Side-chain replacements in a minibinder for a Corynebacterium HEPN domain protein

The target is a SAV-6107-like HEPN domain-containing protein from Corynebacterium, or possibly one domain of it: MSTIRKLRAHTVHKSAVSFLDDAERQLAASRQAERLDEALSLSYRAALRAAGALIEHKMAGRKRRPQGSAWDKLKMLDPAMEQRCQRFEVHARLASRADMGLEKNVNPLVVQKLYDQACVLVDEARAEIEGAAVVA

The starting minibinder is: SLKALVIRNLDRYREGLEKIKAVNPAAYEEHKKKYEDAKARFEQGEGSPAEILADLFAASETMIDERLESQ

Modelled complex:
């Protein structure tokens, strides 16, 4: 692998790690949020950051780019994650409405579930991305 | 490190047990066994941290789902 290819791979890895650091900050903010709609929105954003990190990581060396939402891209790159991607994608409209202040009576149990699922996804992404860096 | 992630995910799983205990006692007992097995494997150095993490991630997803099914 040429020096330029090694620098590009290193840059992609650092970007993925940065996405995960952002996700952890968003989860911390979600836990401290006073409003349930804010907590919901922050947890969904953290999940999107983790998905973005996994997409960048899994795209390394691939020629064809998947299309669609982050969840569409991720399940195409890793079909074993299809059910998980669907579970997160179901919250996309709810999170968008929450961001706009249009979602009333947000269910606290849904917020807690999304937060917990996002935490697992972020850690799973970090385990995969950091595990690959050890090999390099 | 992967070991640090195992510790964080063991703690998260244990906290989830406390949340599910009152809501779904049958699921609690099943997940308590999974927690104790994963903790023992980690403390005894049996299996890799990556294998233990994979088990904890899968168990956590199931436990989160079961918490809401009882509501």
């Amino acid at each position: 692998m040429s020096t330029i290819r090694k620098l590009r791979a290193h840059t992609v890895h650092k970007s993925a790690v940065s996405f995960l650091d952002d996700a952890e900050r968003q989860l911390a903010a979600s836990r401290q949020a006073e409003r349930l709609d804010e907590a919901l929105s922050l947890s969904y954003r953290a999940a999107l950051r983790a998905a973005g990190a996994l997409i960048e990581h899994k795209m390394a060396g691939r020629k064809r780019r998947p299309q669609g939402s982050a969840w569409d891209k991720l399940k195409m790159l890793d079909p074993a994650m299809e059910q998980r991607c669907q579970r997160f994608e179901v919250h996309a409209r709810l999170a968008s409405r929450a961001d706009m202040g249009l979602e009333k009576n947000v269910n606290p149990l849904v917020v807690q579930k999304l937060y917990d699922q996002a935490c697992v996804l972020v850690d799973e992404a970090r385990a995969e991305i950091e595990g690959a860096a050890v090999v390099a | 490190s992967l070991k640090a992630l195992v510790i964080r995910n063991l703690d998260r799983y244990r906290e989830g047990l406390e949340k599910i205990k009152a809501v779904n006692p049958a699921a609690y007992e099943e997940h308590k066994k999974k927690y104790e097995d994963a903790k023992a494997r980690f403390e005894q150095g049996e299996g890799s941290p990556a294998e233990i993490l994979a088990d904890l991630f899968a168990a956590s997803e199931t436990m989160i789902d079961e918490r809401l099914e009882s509501q």

All structures and changes in binding described here come from computer prediction, and none has been measured in the lab.

1. What happens when the binder takes N9Q in helix 1 together with D65R in helix 3? The pair is strongly disfavored by the calculation, and the starting design remains the reference, the best design so far. Originally N9 rests against target D123 and hydrogen-bonds to it, while D65 forms a salt bridge with target R87. Afterward the binder cannot be placed reliably. An arginine facing R87 may be repelled, and the longer glutamine may fit poorly, but the two effects cannot be separated.

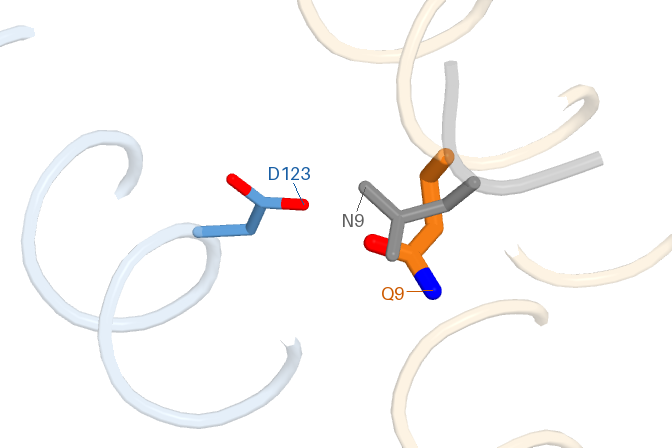
N9Q beside target D123, with the old side chain in gray, the new one in orange and the target residue in blue. Here and below, any dashes link polar atoms that lie close in one sampled model; the description keeps to bonds found in a majority of the models.

2. How does T62E, in helix 3, fare? The calculation favors it, and it becomes part of the reference. Neither the threonine nor the glutamate keeps a lasting contact with the target, so the contacts do not explain the gain. Glutamate generally suits a helix better than beta-branched threonine, which might steady this part of the binder.

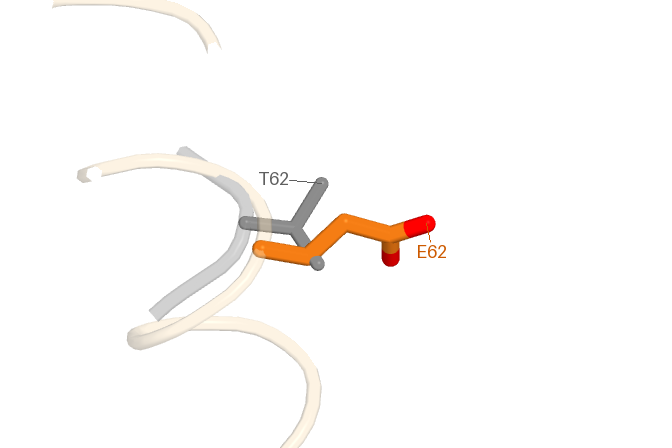
T62E on the binder, with no target residue near enough to draw.

3. What comes of shortening a helix 3 side chain with I64V? It is heavily disfavored, and the reference keeps isoleucine. I64 lies against target D116 and Q117, whereas the valine variant yields no dependable arrangement of the complex. Valine is only one carbon smaller, which suggests that the design at this stage has little packing to spare.

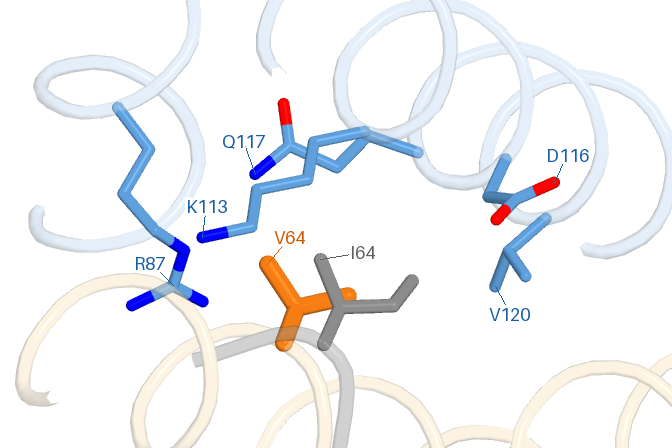
I64V among target R87, K113, D116, Q117 and V120.

4. And lengthening one with D65E? The calculation favors this by a wide margin, making it the new reference. Like the aspartate, E65 leans on target R87 and forms a salt bridge with it, but it also bridges to target K113 and hydrogen-bonds to target Q117. Nearby, binder R67 gains a hydrogen bond to target Q112. The extra methylene probably lets the same negative charge reach further into this basic patch.

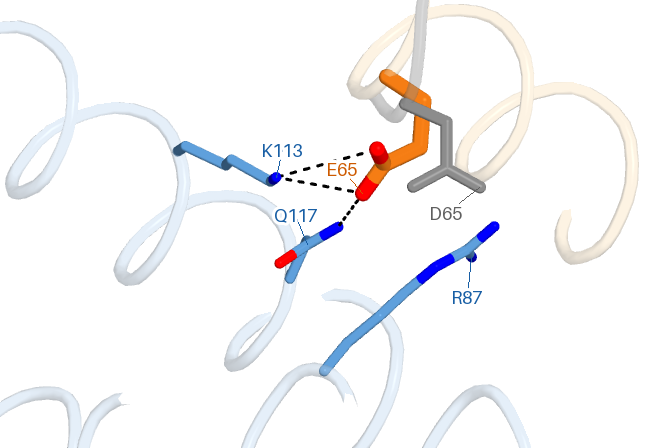
D65E with target R87, K113 and Q117.

5. What does R67H do, further along helix 3? It is sharply disfavored, so R67 stays. The arginine hydrogen-bonds to target Q112 and forms a salt bridge with target D116, while histidine only grazes Q112. Binder K19 picks up a bridge to D116, and binder E65 stops packing against target R87. Histidine, shorter and mostly uncharged, seems unable to supply the reach and charge of arginine.

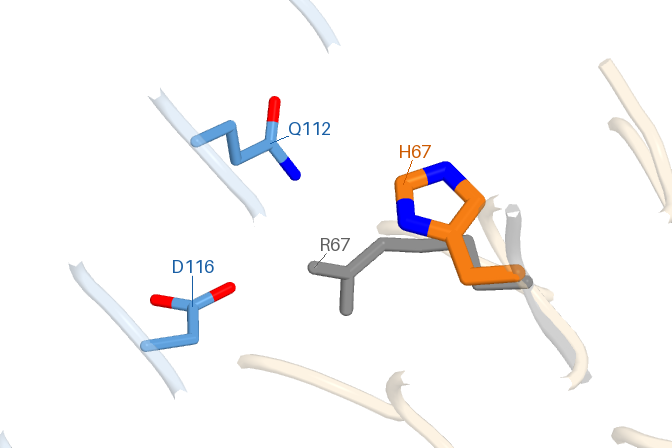
R67H near target Q112 and D116.

6. How do A50K and L68Y, both in helix 3, perform together? They are favored by the calculation, and both enter the reference. Position 50 has no persistent target contact with either side chain. L68 touches target L109 and K113, whereas Y68 lies against target Q112 and K113 and hydrogen-bonds to target D116. Binder N9 also gains packing against target D123, while binder R67 loses its hydrogen bond to Q112. A ring with a polar tip plausibly suits this polar surface, though neither replacement is tested alone.

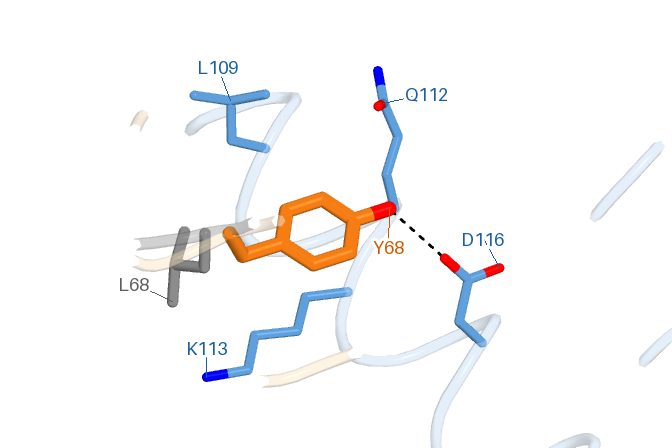
L68Y with target L109, Q112, K113 and D116.

7. Does L53V, early in helix 3, change the picture? The calculation is essentially indifferent, and the reference retains L53. Leucine and valine both just brush target A127, so the smaller side chain has little contact to give up.

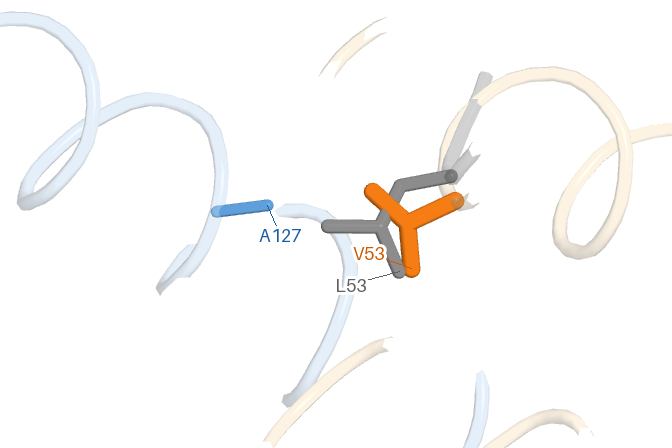
L53V next to target A127.

8. What about a ring at the same position, L53F? This step is disfavored and is not carried forward. Phenylalanine settles against target A127, which leucine only skims, so the added contact does not account for the result. The bulky ring may be awkward to accommodate where the smaller leucine and valine both fit.

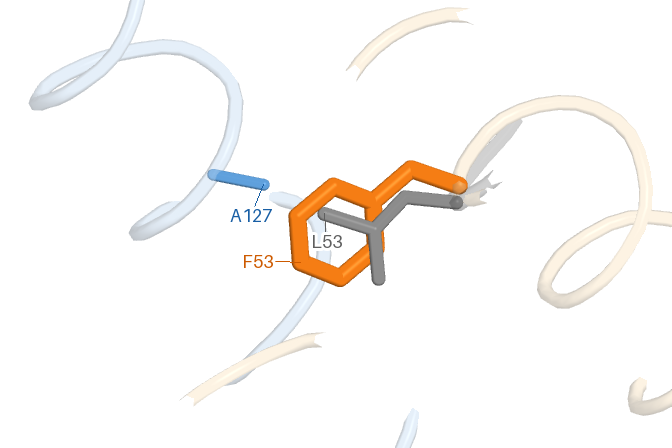
L53F next to target A127.

9. What is the effect of F57N, a turn further along helix 3? The calculation disfavors it, leaving F57 in place. The phenyl ring spreads over target V120, D123, E124 and A127, but asparagine reaches only V120 and E124. Binder L5 also loses its packing against D123. A small polar side chain probably covers too little of the nonpolar surface here, which includes the carbon stems of the acidic residues.

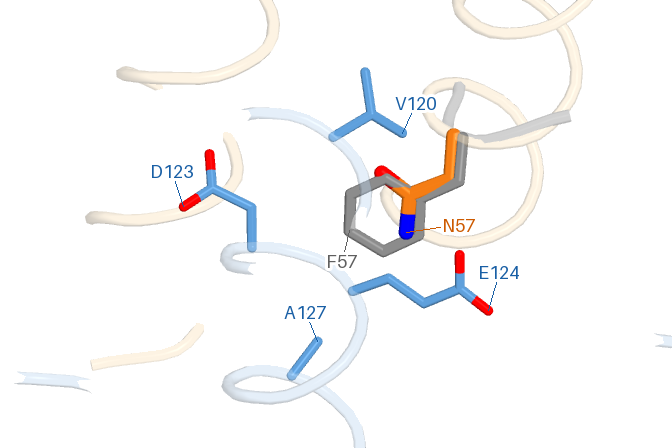
F57N facing target V120, D123, E124 and A127.

10. How does the binder respond to Q71M in its terminal loop? The replacement is neither favored nor disfavored, and Q71 remains. Glutamine touches target L109, and methionine extends that contact to target V110 and K113, while binder R67 regains its hydrogen bond to target Q112. These additions bring no clear predicted benefit, perhaps because a chain end is too mobile to hold them firmly.

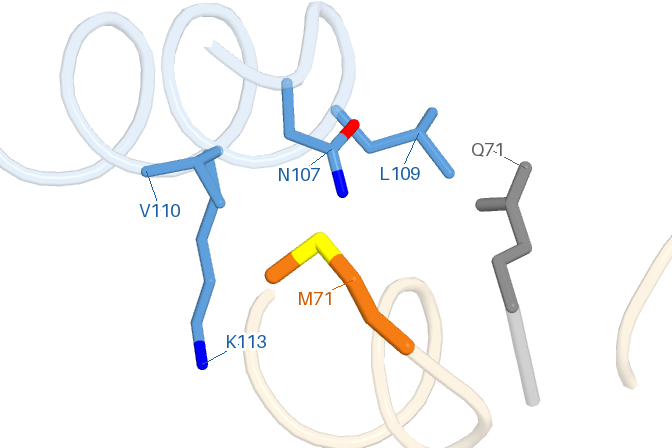
Q71M with target N107, L109, V110 and K113.

11. What if helix 3 takes two aliphatic side chains, E65L and Y68I? The calculation puts the pair about level with the reference, which is unchanged. L65 still rests on target R87 but lacks the salt bridges to target R87 and K113 and the hydrogen bond to target Q117. I68 keeps contact with K113 while giving up target Q112 and D116. Binder E61 now packs against Q117 and hydrogen-bonds to it, possibly compensating. The polar contacts of E65 and Y68 thus appear dispensable in this combination.

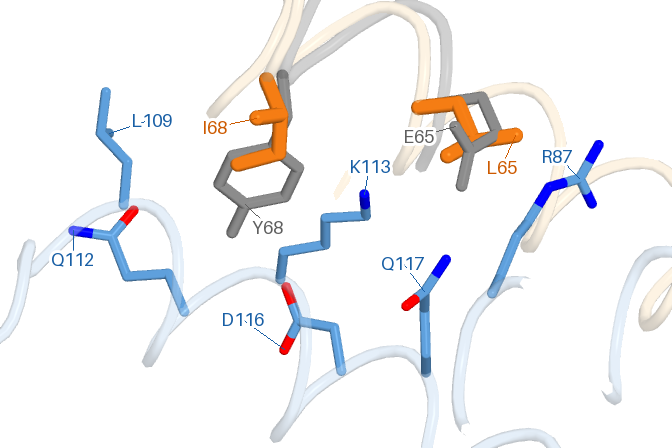
E65L and Y68I with target R87, L109, Q112, K113, D116 and Q117.

12. What if it instead takes two polar ones, F57R and I64N? This step is strongly disfavored by the calculation, and neither replacement is kept. Of the target patch under F57, arginine retains only E124. I64 contacts target K113, D116 and Q117, but asparagine retains only D116. Between them, binder E61 loses its salt bridges to target R84 and R87, although the binder's last residues gain contacts with target L109 and Q112. Lost nonpolar packing may loosen the middle of the helix, with the share due to each replacement unknown.

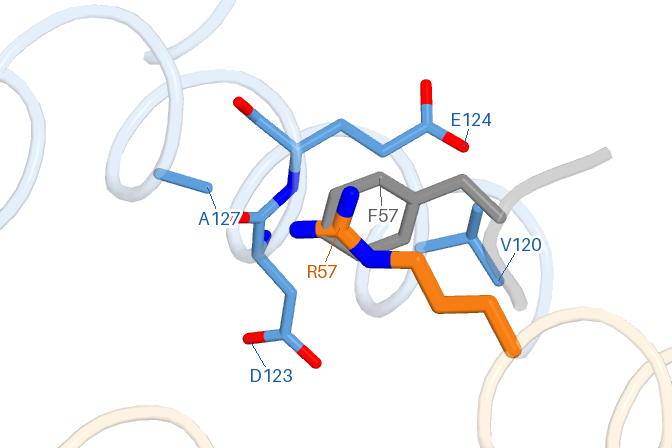
F57R beside target V120, D123, E124 and A127.

13. Where does I64M leave the design? It is disfavored, and the reference stands. Methionine keeps target D116 and Q117 but trades target K113 for V120, while binder F57 loses its own contact with V120. Binder R67 and Y68 gain hydrogen bonds to target Q112. One reading is that the long, flexible side chain intrudes on surface that the phenyl ring otherwise covers.

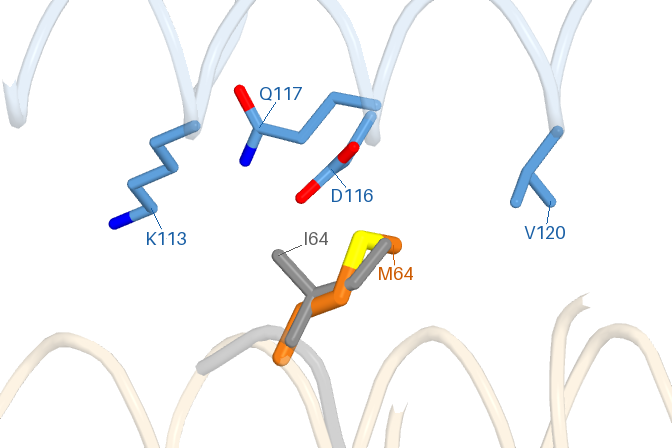
I64M with target K113, D116, Q117 and V120.

14. What follows from pairing F57R with I64F? The calculation disfavors this heavily, and both are set aside. In the reference, F57 and I64 cover a stretch of target helix from K113 to A127, but the variant has no trustworthy placement from which to read new contacts. A charge at 57 may be unsuitable, a ring at 64 too bulky, or both, since neither is tried alone.

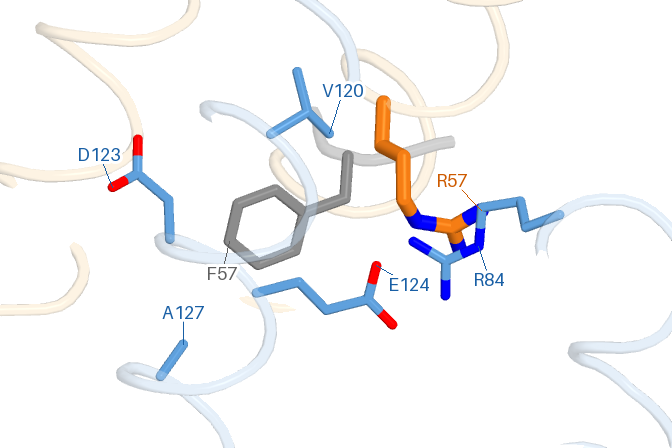
F57R with target R84, V120, D123, E124 and A127.

15. How does I64V fare on the present reference? This time the calculation shows no real preference, and I64 is retained. Valine holds on to target D116 but loses target K113 and Q117, while binder S60 comes to rest on target V120. The same replacement is strongly disfavored in step 3, before the binder acquires D65E, A50K and L68Y. The added contacts at 65 and 68 may now hold the helix well enough to tolerate a smaller residue, so a verdict on one background need not transfer to another.

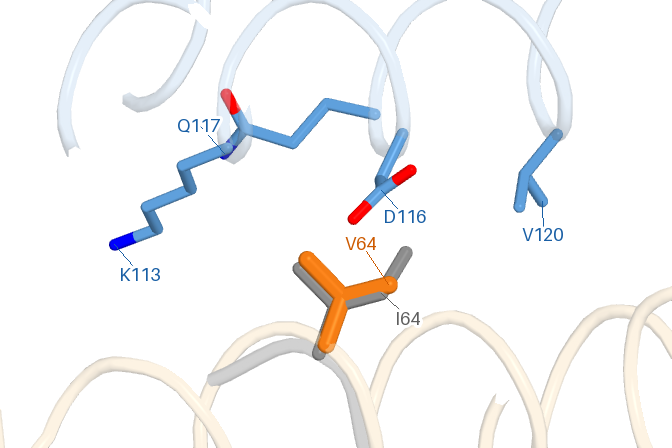
I64V with target K113, D116, Q117 and V120.

16. What results from R8Y in helix 1 combined with E61Q in helix 3? The combination is disfavored by the calculation and is dropped. R8 forms salt bridges with target E24 and D123, despite lying near the like charge of target R126, whereas tyrosine scarcely reaches D123. Q61 gives up the bridges from E61 to target R84 and R87, though it keeps packing against target R84 and V120, adds target F88 and Q117, and hydrogen-bonds to the Q117 backbone. Binder S60 and I64 gain contact with V120, while binder L2 and L5 lose some target packing. The lost charge pairs probably outweigh the gains, but either replacement could be responsible.

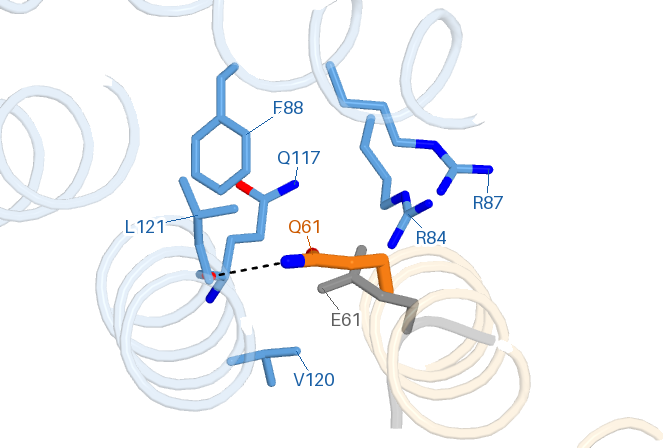
E61Q among target R84, R87, F88, Q117, V120 and L121.

17. What does a larger ring, F57W, bring? The calculation disfavors it, so phenylalanine stays. Tryptophan contacts the same target residues, V120, D123, E124 and A127, which leaves the difference unexplained by contacts. Taken with F57N, it suggests that the site is sensitive to size and shape as well as nonpolar character.

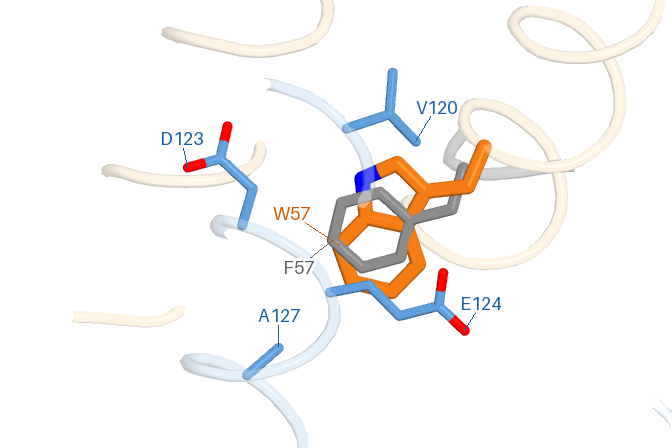
F57W facing target V120, D123, E124 and A127.

The best design overall carries A50K, T62E, D65E and L68Y. It is strongly favored over the start, and its interface is predicted with confidence. Its sequence is: SLKALVIRNLDRYREGLEKIKAVNPAAYEEHKKKYEDAKARFEQGEGSPKEILADLFAASEEMIEERYESQ

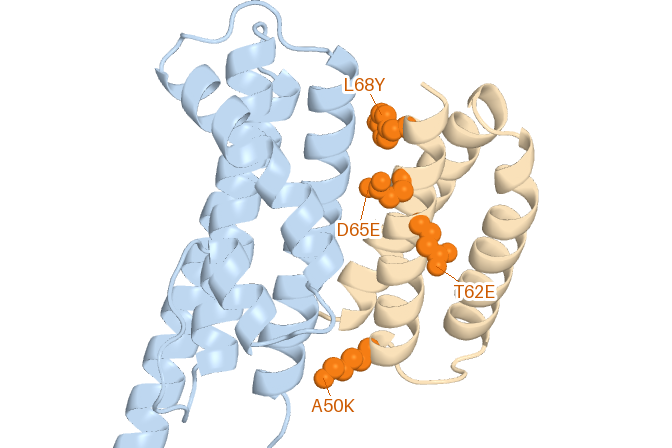
The whole final complex, with the target in pale blue, the binder in pale orange and the side chains that differ from the start as orange spheres.

The predictions favor a binder that lays helices 1 and 3 against the target, with nonpolar packing flanked by complementary charges. On helix 1, L2 and L5 cover the area around target A127, while R8, N9 and R12 surround target D123, though none of these is tested singly. On helix 3, phenylalanine is the preferred side chain at 57, over target V120 to A127. Position 64 suits a compact, branched nonpolar residue, with isoleucine more dependable than valine.

Around that core, the favored design has glutamates at 61 and 65 facing target R84, R87 and K113, with arginine at 67 and tyrosine at 68 reaching target D116. Glutamate is much preferred to aspartate at 65, although leucine there with isoleucine at 68 does about as well as the retained pair. The predictions argue against asparagine or tryptophan at 57, methionine at 64, histidine at 67 and phenylalanine at 53, and against the tested combinations that put arginine at 57 or 65 or remove the charges at 8 and 61. Extra contact alone, as at binder positions 53 and 71, does not ensure better predicted binding.